Fitting a nanobody to the strand edge of an AAA family ATPase

An exposed beta strand poses an awkward chemical problem. Its backbone needs hydrogen-bond partners in the right register, while the oily and charged side chains around it need neighbors of their own. Our target, an AAA family ATPase sequence from an uncultured Rikenella species, offers such a strand beside a helix bearing leucines and a lysine. The binder is a 120-residue nanobody.

Target sequence: MIHRTLEDKLRQLATKYPFVTITGPRQSGKSTLAEMTFPDYHRVSLEDLDNRAFAAEDPRGFIATYPARTIIDEVQRVPSLLSYLQTHADRERQTGMYILTGSQNTELMEAVDQS

Starting nanobody: QVQLQESGGGLVQAGGSLRLSCAASGSLGEDFDFDWDRQAPGKQRELVATIYKKPGMSYADSVKGRFTISRDNAKNTVYLQMNSLKPEDTAVYYCNAFDLRSPAILIVYWGQGTQVTVSS

Predicted structure:
Amino acid sequence: MIHRTLEDKLRQLATKYPFVTITGPRQSGKSTLAEMTFPDYHRVSLEDLDNRAFAAEDPRGFIATYPARTIIDEVQRVPSLLSYLQTHADRERQTGMYILTGSQNTELMEAVDQS
Amino acid sequence: QVQLQESGGGLVQAGGSLRLSCAASGSLGEDFDFDWDRQAPGKQRELVATIYKKPGMSYADSVKGRFTISRDNAKNTVYLQMNSLKPEDTAVYYCNAFDLRSPAILIVYWGQGTQVTVSS
């Protein structure tokens, strides 16, 4: 319990949870914080239409491309992906698999709550 | 669903006081931890104070004895009382809520921030 920065706290918490979801206002610095905190993670943004289409149309292929240690920005753009991520994480039983960012969005919170 | 809005920032002279508020929409319940953190230009986001869902608080060494975090569950509001302010306390202050109810997913709610400026 000697967390001097938010980054240190988030890294410690990522050792305890398969997912860490950061939600807040647009342009609040969530993506920058995630990148600074987990600089060795893969990064994929669902604001990018090619990434969004991939995740939406072939979620199992998307997960095969990004099976762990991945920051997924704006995950609310493909809410159905959350169910696939949860199933994958349940099977792997690992922590720190995904860092998810998103704007405050009811559909995202409902999908998260259902897992 | 939780949305956080900080208020109470402003300009104050060194030695002065401010009280920051973090109002939450929706029911926060007793199952959340809350932080105040701050970010000065060009610096990392520093944890300032934490209030835990179980009784207890913690503070950064730089603010111990000067700052007090508290919560009012009836108003769905968390406060940061800042006394004996120094120019080094100048920063954007953020309220964060940590939803700890699920063993599988941590949800961190993040506010927009409120500017505190302490003049010498």

All structures here are computed, and every effect on binding is an estimate that awaits experimental testing. Residues are numbered sequentially along each chain, without an antibody numbering scheme.

At the start, the binder's CDR3 loop runs along the target's strand. Binder residues A104, L106 and V108, followed by framework W110, make backbone hydrogen bonds to target F19, T21 and T23. On the target's helix, K9 forms a salt bridge with binder D35, and both K9 and L13 lie against binder F98. Framework R45 and L47 hold the target's N-terminal stretch. Each candidate below puts substitutions into the binder and is compared with the best design so far.

Is L106R good or bad for predicted binding? Very bad. The binder's L106 rests against target L13, Y17 and V20 while its backbone pairs with F19 and T21. With arginine, no reliable bound structure emerges. A long, charged side chain probably fits poorly in this oily spot at the center of the strand pairing.

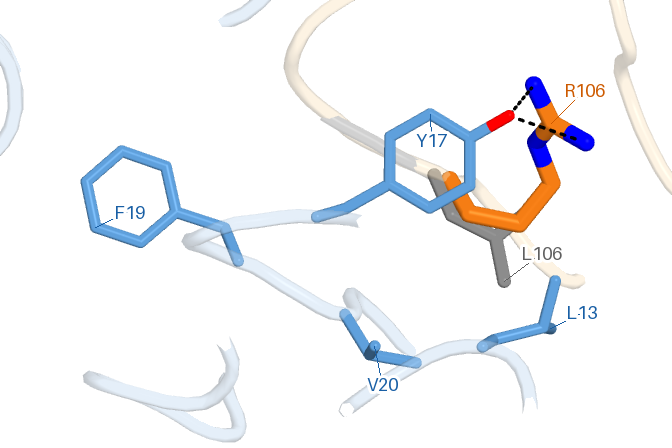
L106R near target L13, Y17, F19 and V20, with the old side chain in gray, the new one in orange and target residues in blue. Dashes in these pictures mark polar contacts in a single prediction; the text follows the consensus of the predictions, so the two can differ.

If we swap in Y52E, does the binder hold the target any differently? Not really, the prediction is about the same. Neither tyrosine nor glutamate at this CDR2 position keeps a steady contact with the target. Elsewhere, binder R45 loses its contacts with target L6 while binder W110 gains L6 and S28, with no clear net effect. We keep Y52.

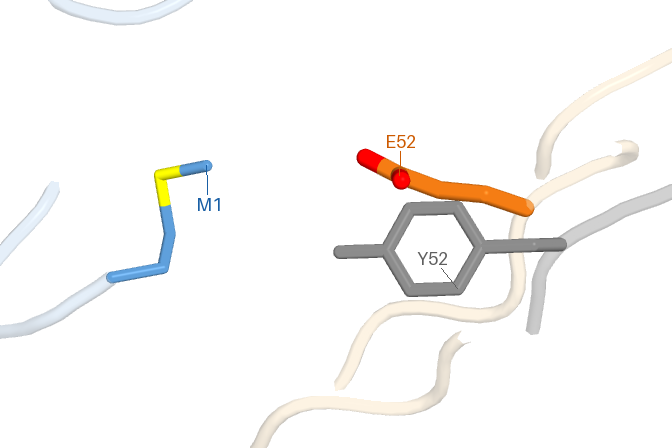
Y52E, shown with target M1.

Does P103E+I105V make this a weaker binder? Yes, far weaker by prediction. Binder P103 only grazes target K16, Y17 and P18, while I105 lies against F19 and V112. The variant has no dependable pose. Losing proline may loosen the loop, and valine offers less nonpolar surface, but we cannot separate the two.

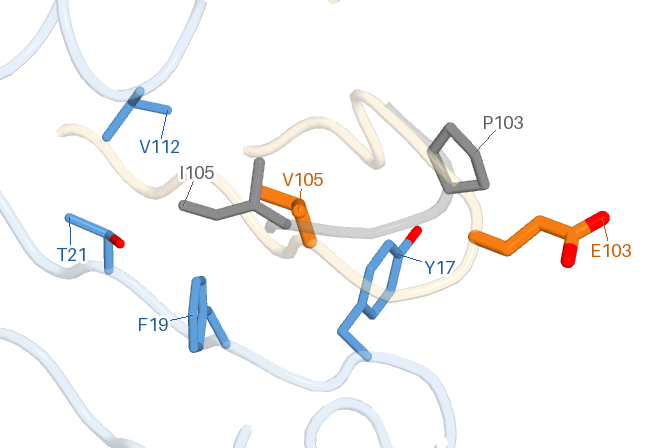
P103E+I105V laid onto the earlier design's pose, with target Y17, F19, T21 and V112.

Which is predicted to bind more tightly, I105M or the best design so far? The I105M variant. Methionine keeps isoleucine's contacts with target F19 and V112 and adds T21. Its longer, unbranched side chain plausibly reaches farther across the face of the strand. This becomes the best design so far.

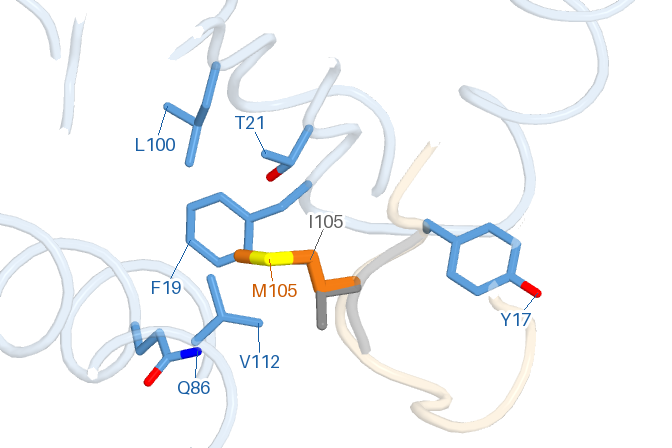
I105M among target residues including F19, T21 and V112.

Is F98G+Y109F good or bad for binding? The prediction is very bad. Binder F98 covers target K9 and L13, and binder Y109 leans on T23, but the variant finds no convincing placement. Removing a whole aromatic ring is the more drastic change, although the lost tyrosine hydroxyl could also matter.

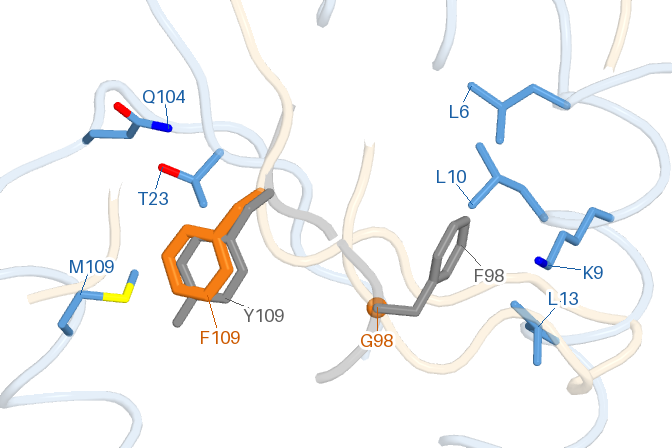
F98G+Y109F laid onto the earlier design's pose, with target residues including K9, L13 and T23.

Does swapping in L100I+S102A change the binder's grip? Yes, it is predicted to lose a great deal of it. Both original CDR3 residues just brush target Y17. Afterward, binder I100 sits more firmly against that ring, A102 still brushes it, and V108 gains target I22. These contacts do not explain the drop.

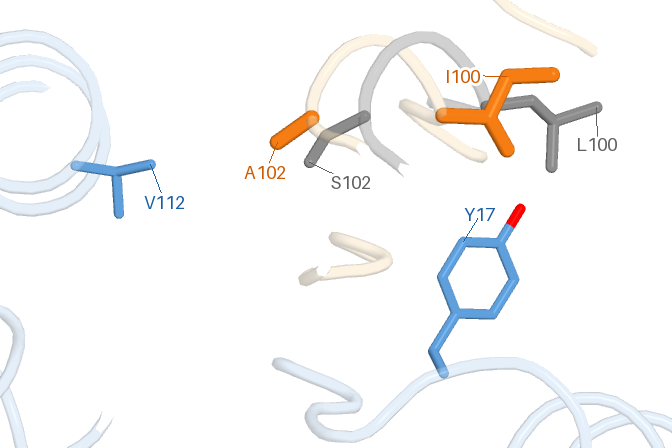
L100I+S102A, with target Y17 and V112.

Might A104G weaken the binder? Yes, it is predicted to be weaker. Binder A104 makes a backbone hydrogen bond to target F19, whereas glycine only skims Y17, P18 and F19. Glycine has the same backbone groups but much more freedom, so this end of the pairing probably frays.

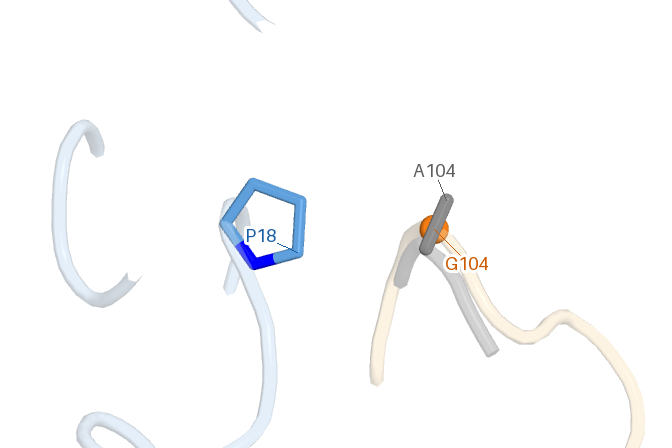
A104G beside target P18.

Between M105I+Y109L and the best design so far, which should bind more tightly? The best design so far, by a wide predicted margin. Binder M105 touches target F19, T21 and V112, and Y109 touches T23, but the variant yields no trustworthy pose. Restoring I105 alone would simply return the starting design, which has one, so leucine at 109 appears to add harm in this setting.

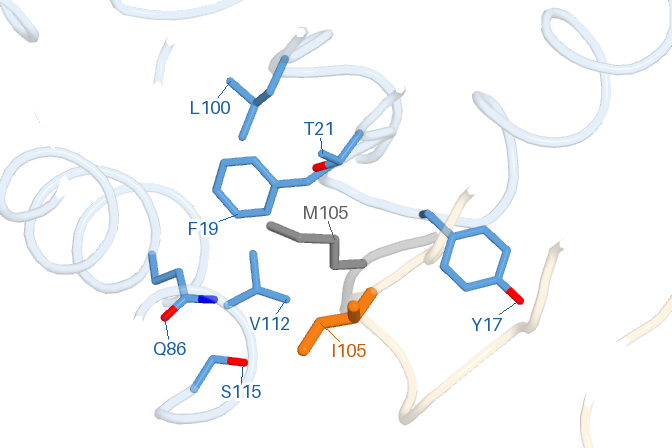
The M105I substitution of M105I+Y109L laid onto the earlier design's pose, with target residues including F19, T21 and V112.

Is S58E+L106A good or bad for predicted binding? Good. In CDR2, binder S58 has no steady contact, while E58 lightly touches target M1 and I2. Binder A106 gives up V20 but retains L13, Y17 and the backbone bonds to F19 and T21. Meanwhile, binder L100 settles against L13 and Y17, perhaps using room that the smaller alanine leaves. Neither substitution can take sole credit, and both are carried forward.

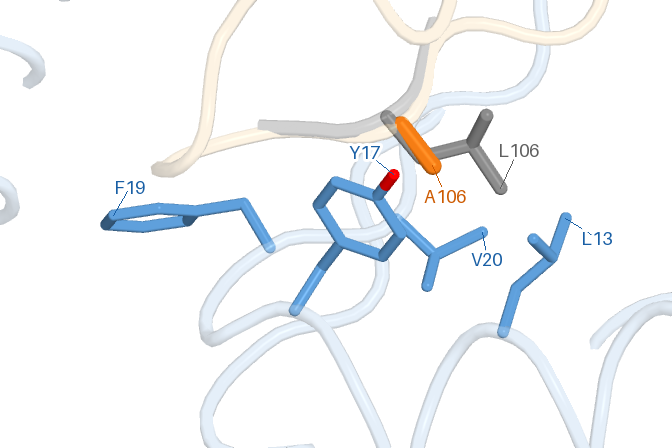
The L106A substitution of S58E+L106A, with target L13, Y17, F19 and V20.

If we swap in D35N+A106L, does the binder hold on differently? Yes, far less well in the prediction. The salt bridge from binder D35 in CDR1 to target K9 becomes a neutral hydrogen bond. Leucine at 106 regains V20, but binder L100 comes away from L13 and Y17, supporting the idea that the two leucines compete for space. Lost charge pairing and crowding could both contribute.

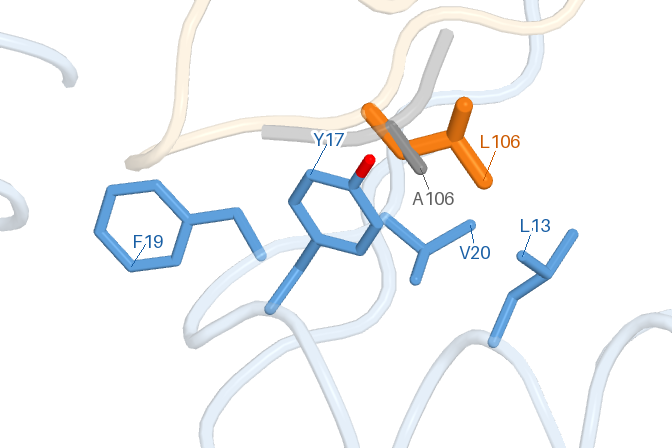
The A106L substitution of D35N+A106L, with target L13, Y17, F19 and V20.

Is the binder any weaker with F98Q+A104V? Yes, it is expected to be weaker. Binder Q98 still lies along target K9 and adds a hydrogen bond to it, but loses L13, as does binder L100. V104 keeps the backbone bond to F19 and picks up P18. The new contacts apparently do not make up for uncovering the oily L13.

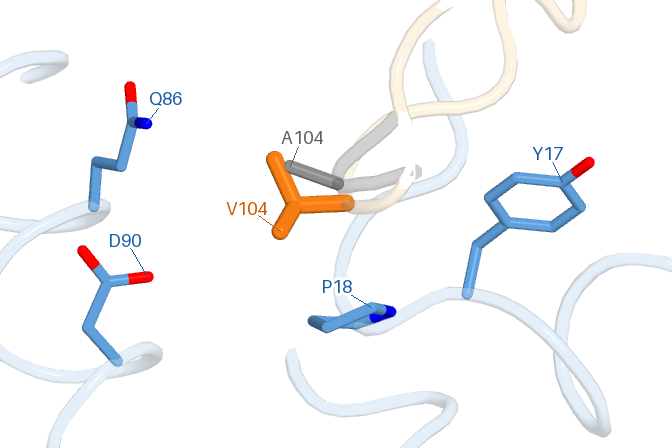
The A104V substitution of F98Q+A104V, with target Y17, P18, Q86 and D90.

Which binds more tightly in the model, Y109H or the best design so far? Neither, they look equivalent. Where the binder's tyrosine rests on target T23, histidine hydrogen-bonds to it and touches target M109. A smaller polar ring seems an even trade, and Y109 stays.

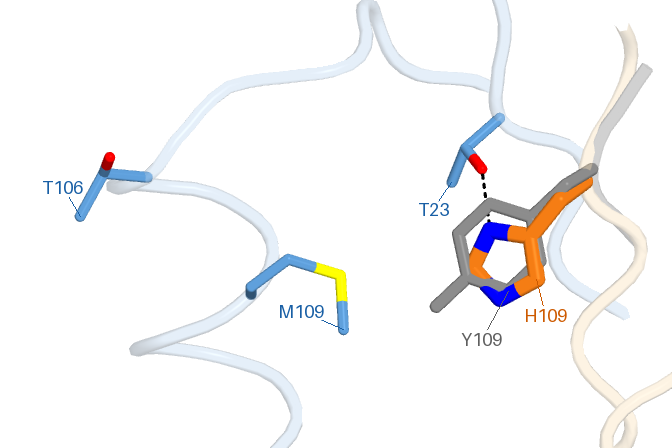
Y109H, with target T23, T106 and M109.

Good or bad for predicted binding: A106P+Y109Q? Bad. Proline has no backbone NH to donate, and binder P106 loses the hydrogen bond to target F19 while keeping the one to T21. It also reaches V20, and binder L100 again leaves L13 and Y17. Binder Q109 hydrogen-bonds to T23 and touches target Q104. The interrupted strand pairing is a likely cause, though it is not tested alone.

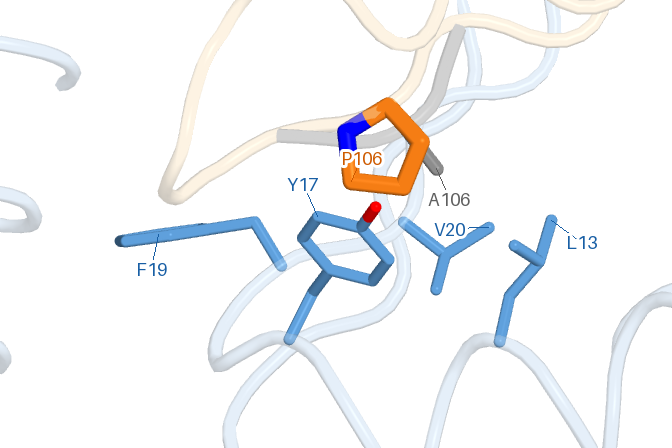
The A106P substitution of A106P+Y109Q, with target L13, Y17, F19 and V20.

Does L100I+Y109K alter the binder's hold? Yes, the predicted hold loosens. Binder I100 keeps target Y17 but misses L13, possibly because isoleucine branches closer to the backbone. Binder K109 makes only glancing contact with T23 and N105, in place of tyrosine's firmer contact with T23. Either loss could be responsible.

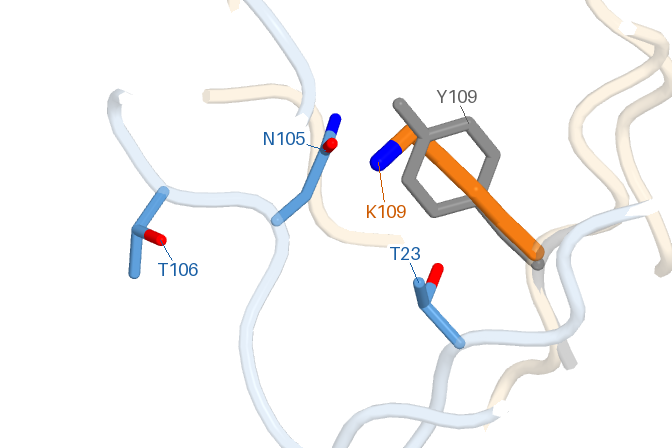
The Y109K substitution of L100I+Y109K, with target T23, N105 and T106.

Would L100R+Y109R make a weaker binder? Yes, according to the prediction. Binder R100 preserves leucine's contacts with target L13 and Y17, but brings a charge to that largely nonpolar patch. R109 hardly reaches T23, and binder L47 loses target T5. As with lysine, a long positive side chain at 109 finds little to hold, though the blame may be shared.

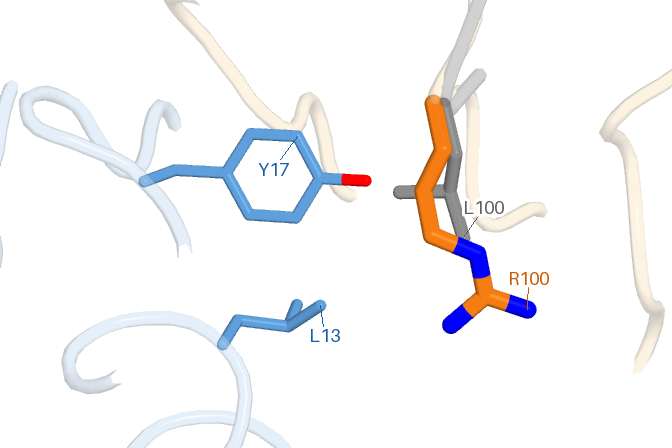
The L100R substitution of L100R+Y109R, with target L13 and Y17.

Compare F98P+L100I with the best design so far: which is tighter? The best design so far is predicted to be much tighter. Binder P98 retains only target K9, and I100 only Y17, so both let go of L13. Binder I107 gains T21, evidently to little benefit. Proline may also distort the base of CDR3.

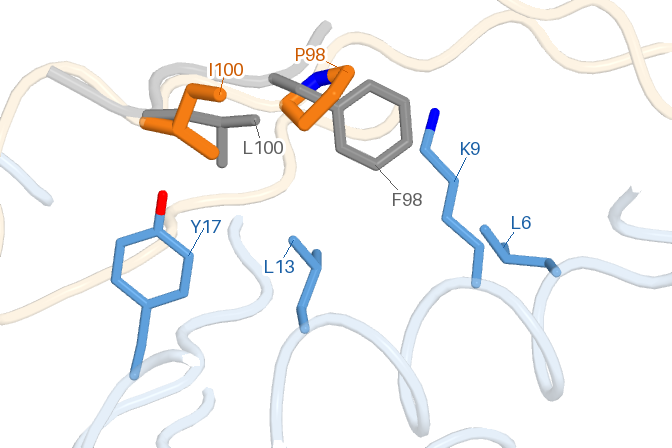
F98P+L100I, with target L6, K9, L13 and Y17.

Is E58D+Y109I good or bad for binding? Neither, by prediction. Binder D58 rests on target M1, where glutamate grazes M1 and I2. Binder I109 only brushes target T23 and Q104. Unless the two effects cancel, tyrosine's packing is dispensable in this design, and the earlier failure involving leucine is no general rule against aliphatic residues here. Neither substitution is kept.

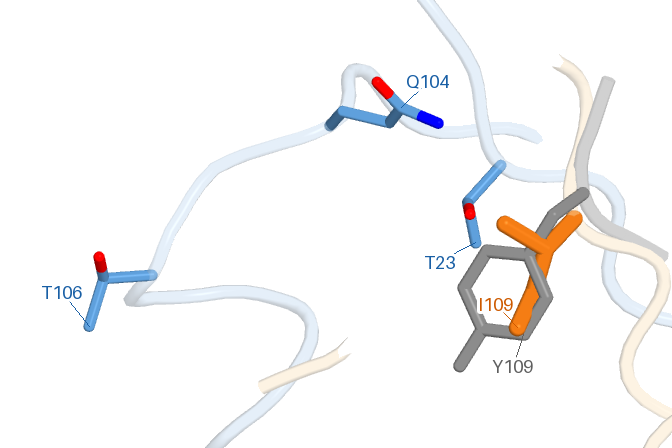
The Y109I substitution of E58D+Y109I, with target T23, Q104 and T106.

With G29V+Y109N swapped in, does the binder hold on any differently? Yes, it is predicted to hold on better. Binder N109 replaces packing on target T23 with a hydrogen bond, and the backbone of binder V108 gains another to T23, although binder L100 loses L13. Position 29 in the binder's CDR1 has no steady target contact before or after, but valine might stiffen that loop. Histidine also bonds to T23 without a predicted gain, so that bond alone is an incomplete explanation. Both substitutions are kept.

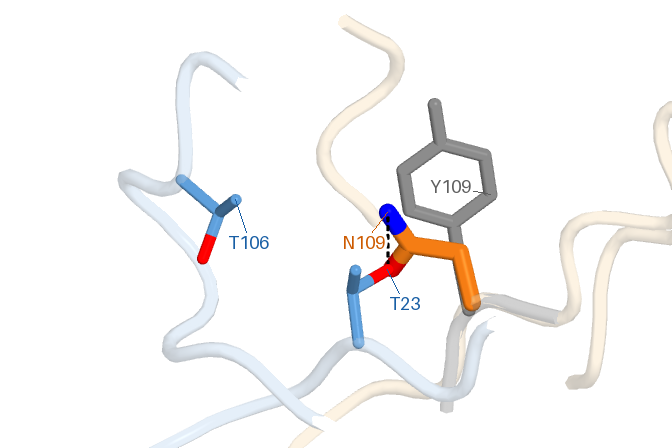
The Y109N substitution of G29V+Y109N, with target T23 and T106.

That candidate is the best overall. It carries G29V+S58E+I105M+L106A+Y109N, has a confidently modeled interface, and is predicted to bind far better than the starting nanobody.

Final nanobody: QVQLQESGGGLVQAGGSLRLSCAASGSLVEDFDFDWDRQAPGKQRELVATIYKKPGMEYADSVKGRFTISRDNAKNTVYLQMNSLKPEDTAVYYCNAFDLRSPAMAIVNWGQGTQVTVSS

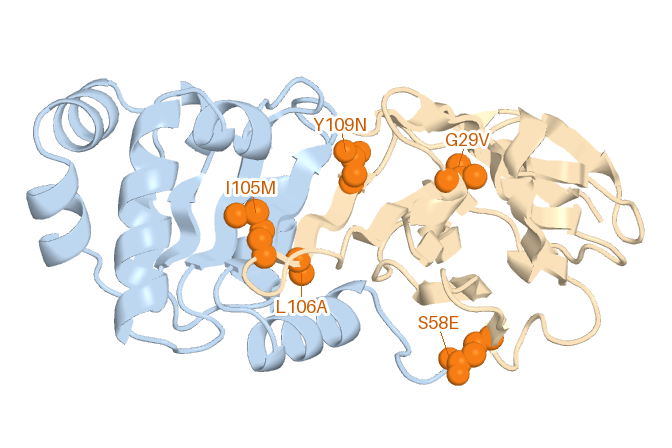
The whole final complex, with the target in pale blue, the binder in pale orange and the side chains that differ from the start as orange spheres.

What does this target want from a binder? The predictions favor an unbroken backbone pairing from binder positions 104, 106, 108 and 110 to target F19, T21 and T23. Along it, they favor alanine over glycine at 104, a long, flexible methionine at 105, and a small side chain at 106 that leaves room for binder L100 beside target Y17. Position 109 accepts several side chains, with a short, neutral hydrogen-bonding partner for T23 in the best design.

Around the strand, the favored design keeps aromatic F98 over target K9 and L13 and acidic D35 paired with K9. Binder Q44, R45, L47 and E58 hold the target's N-terminal stretch, and W110 lies against target L6, I22, K30 and L33, though the framework positions are never varied.

The predictions argue most directly against arginine at 106 and glycine at 104. From paired substitutions, they more tentatively discourage proline at 98 or 106, giving up the ring at 98 or the charge at 35, isoleucine or arginine at 100, and long positive side chains at 109.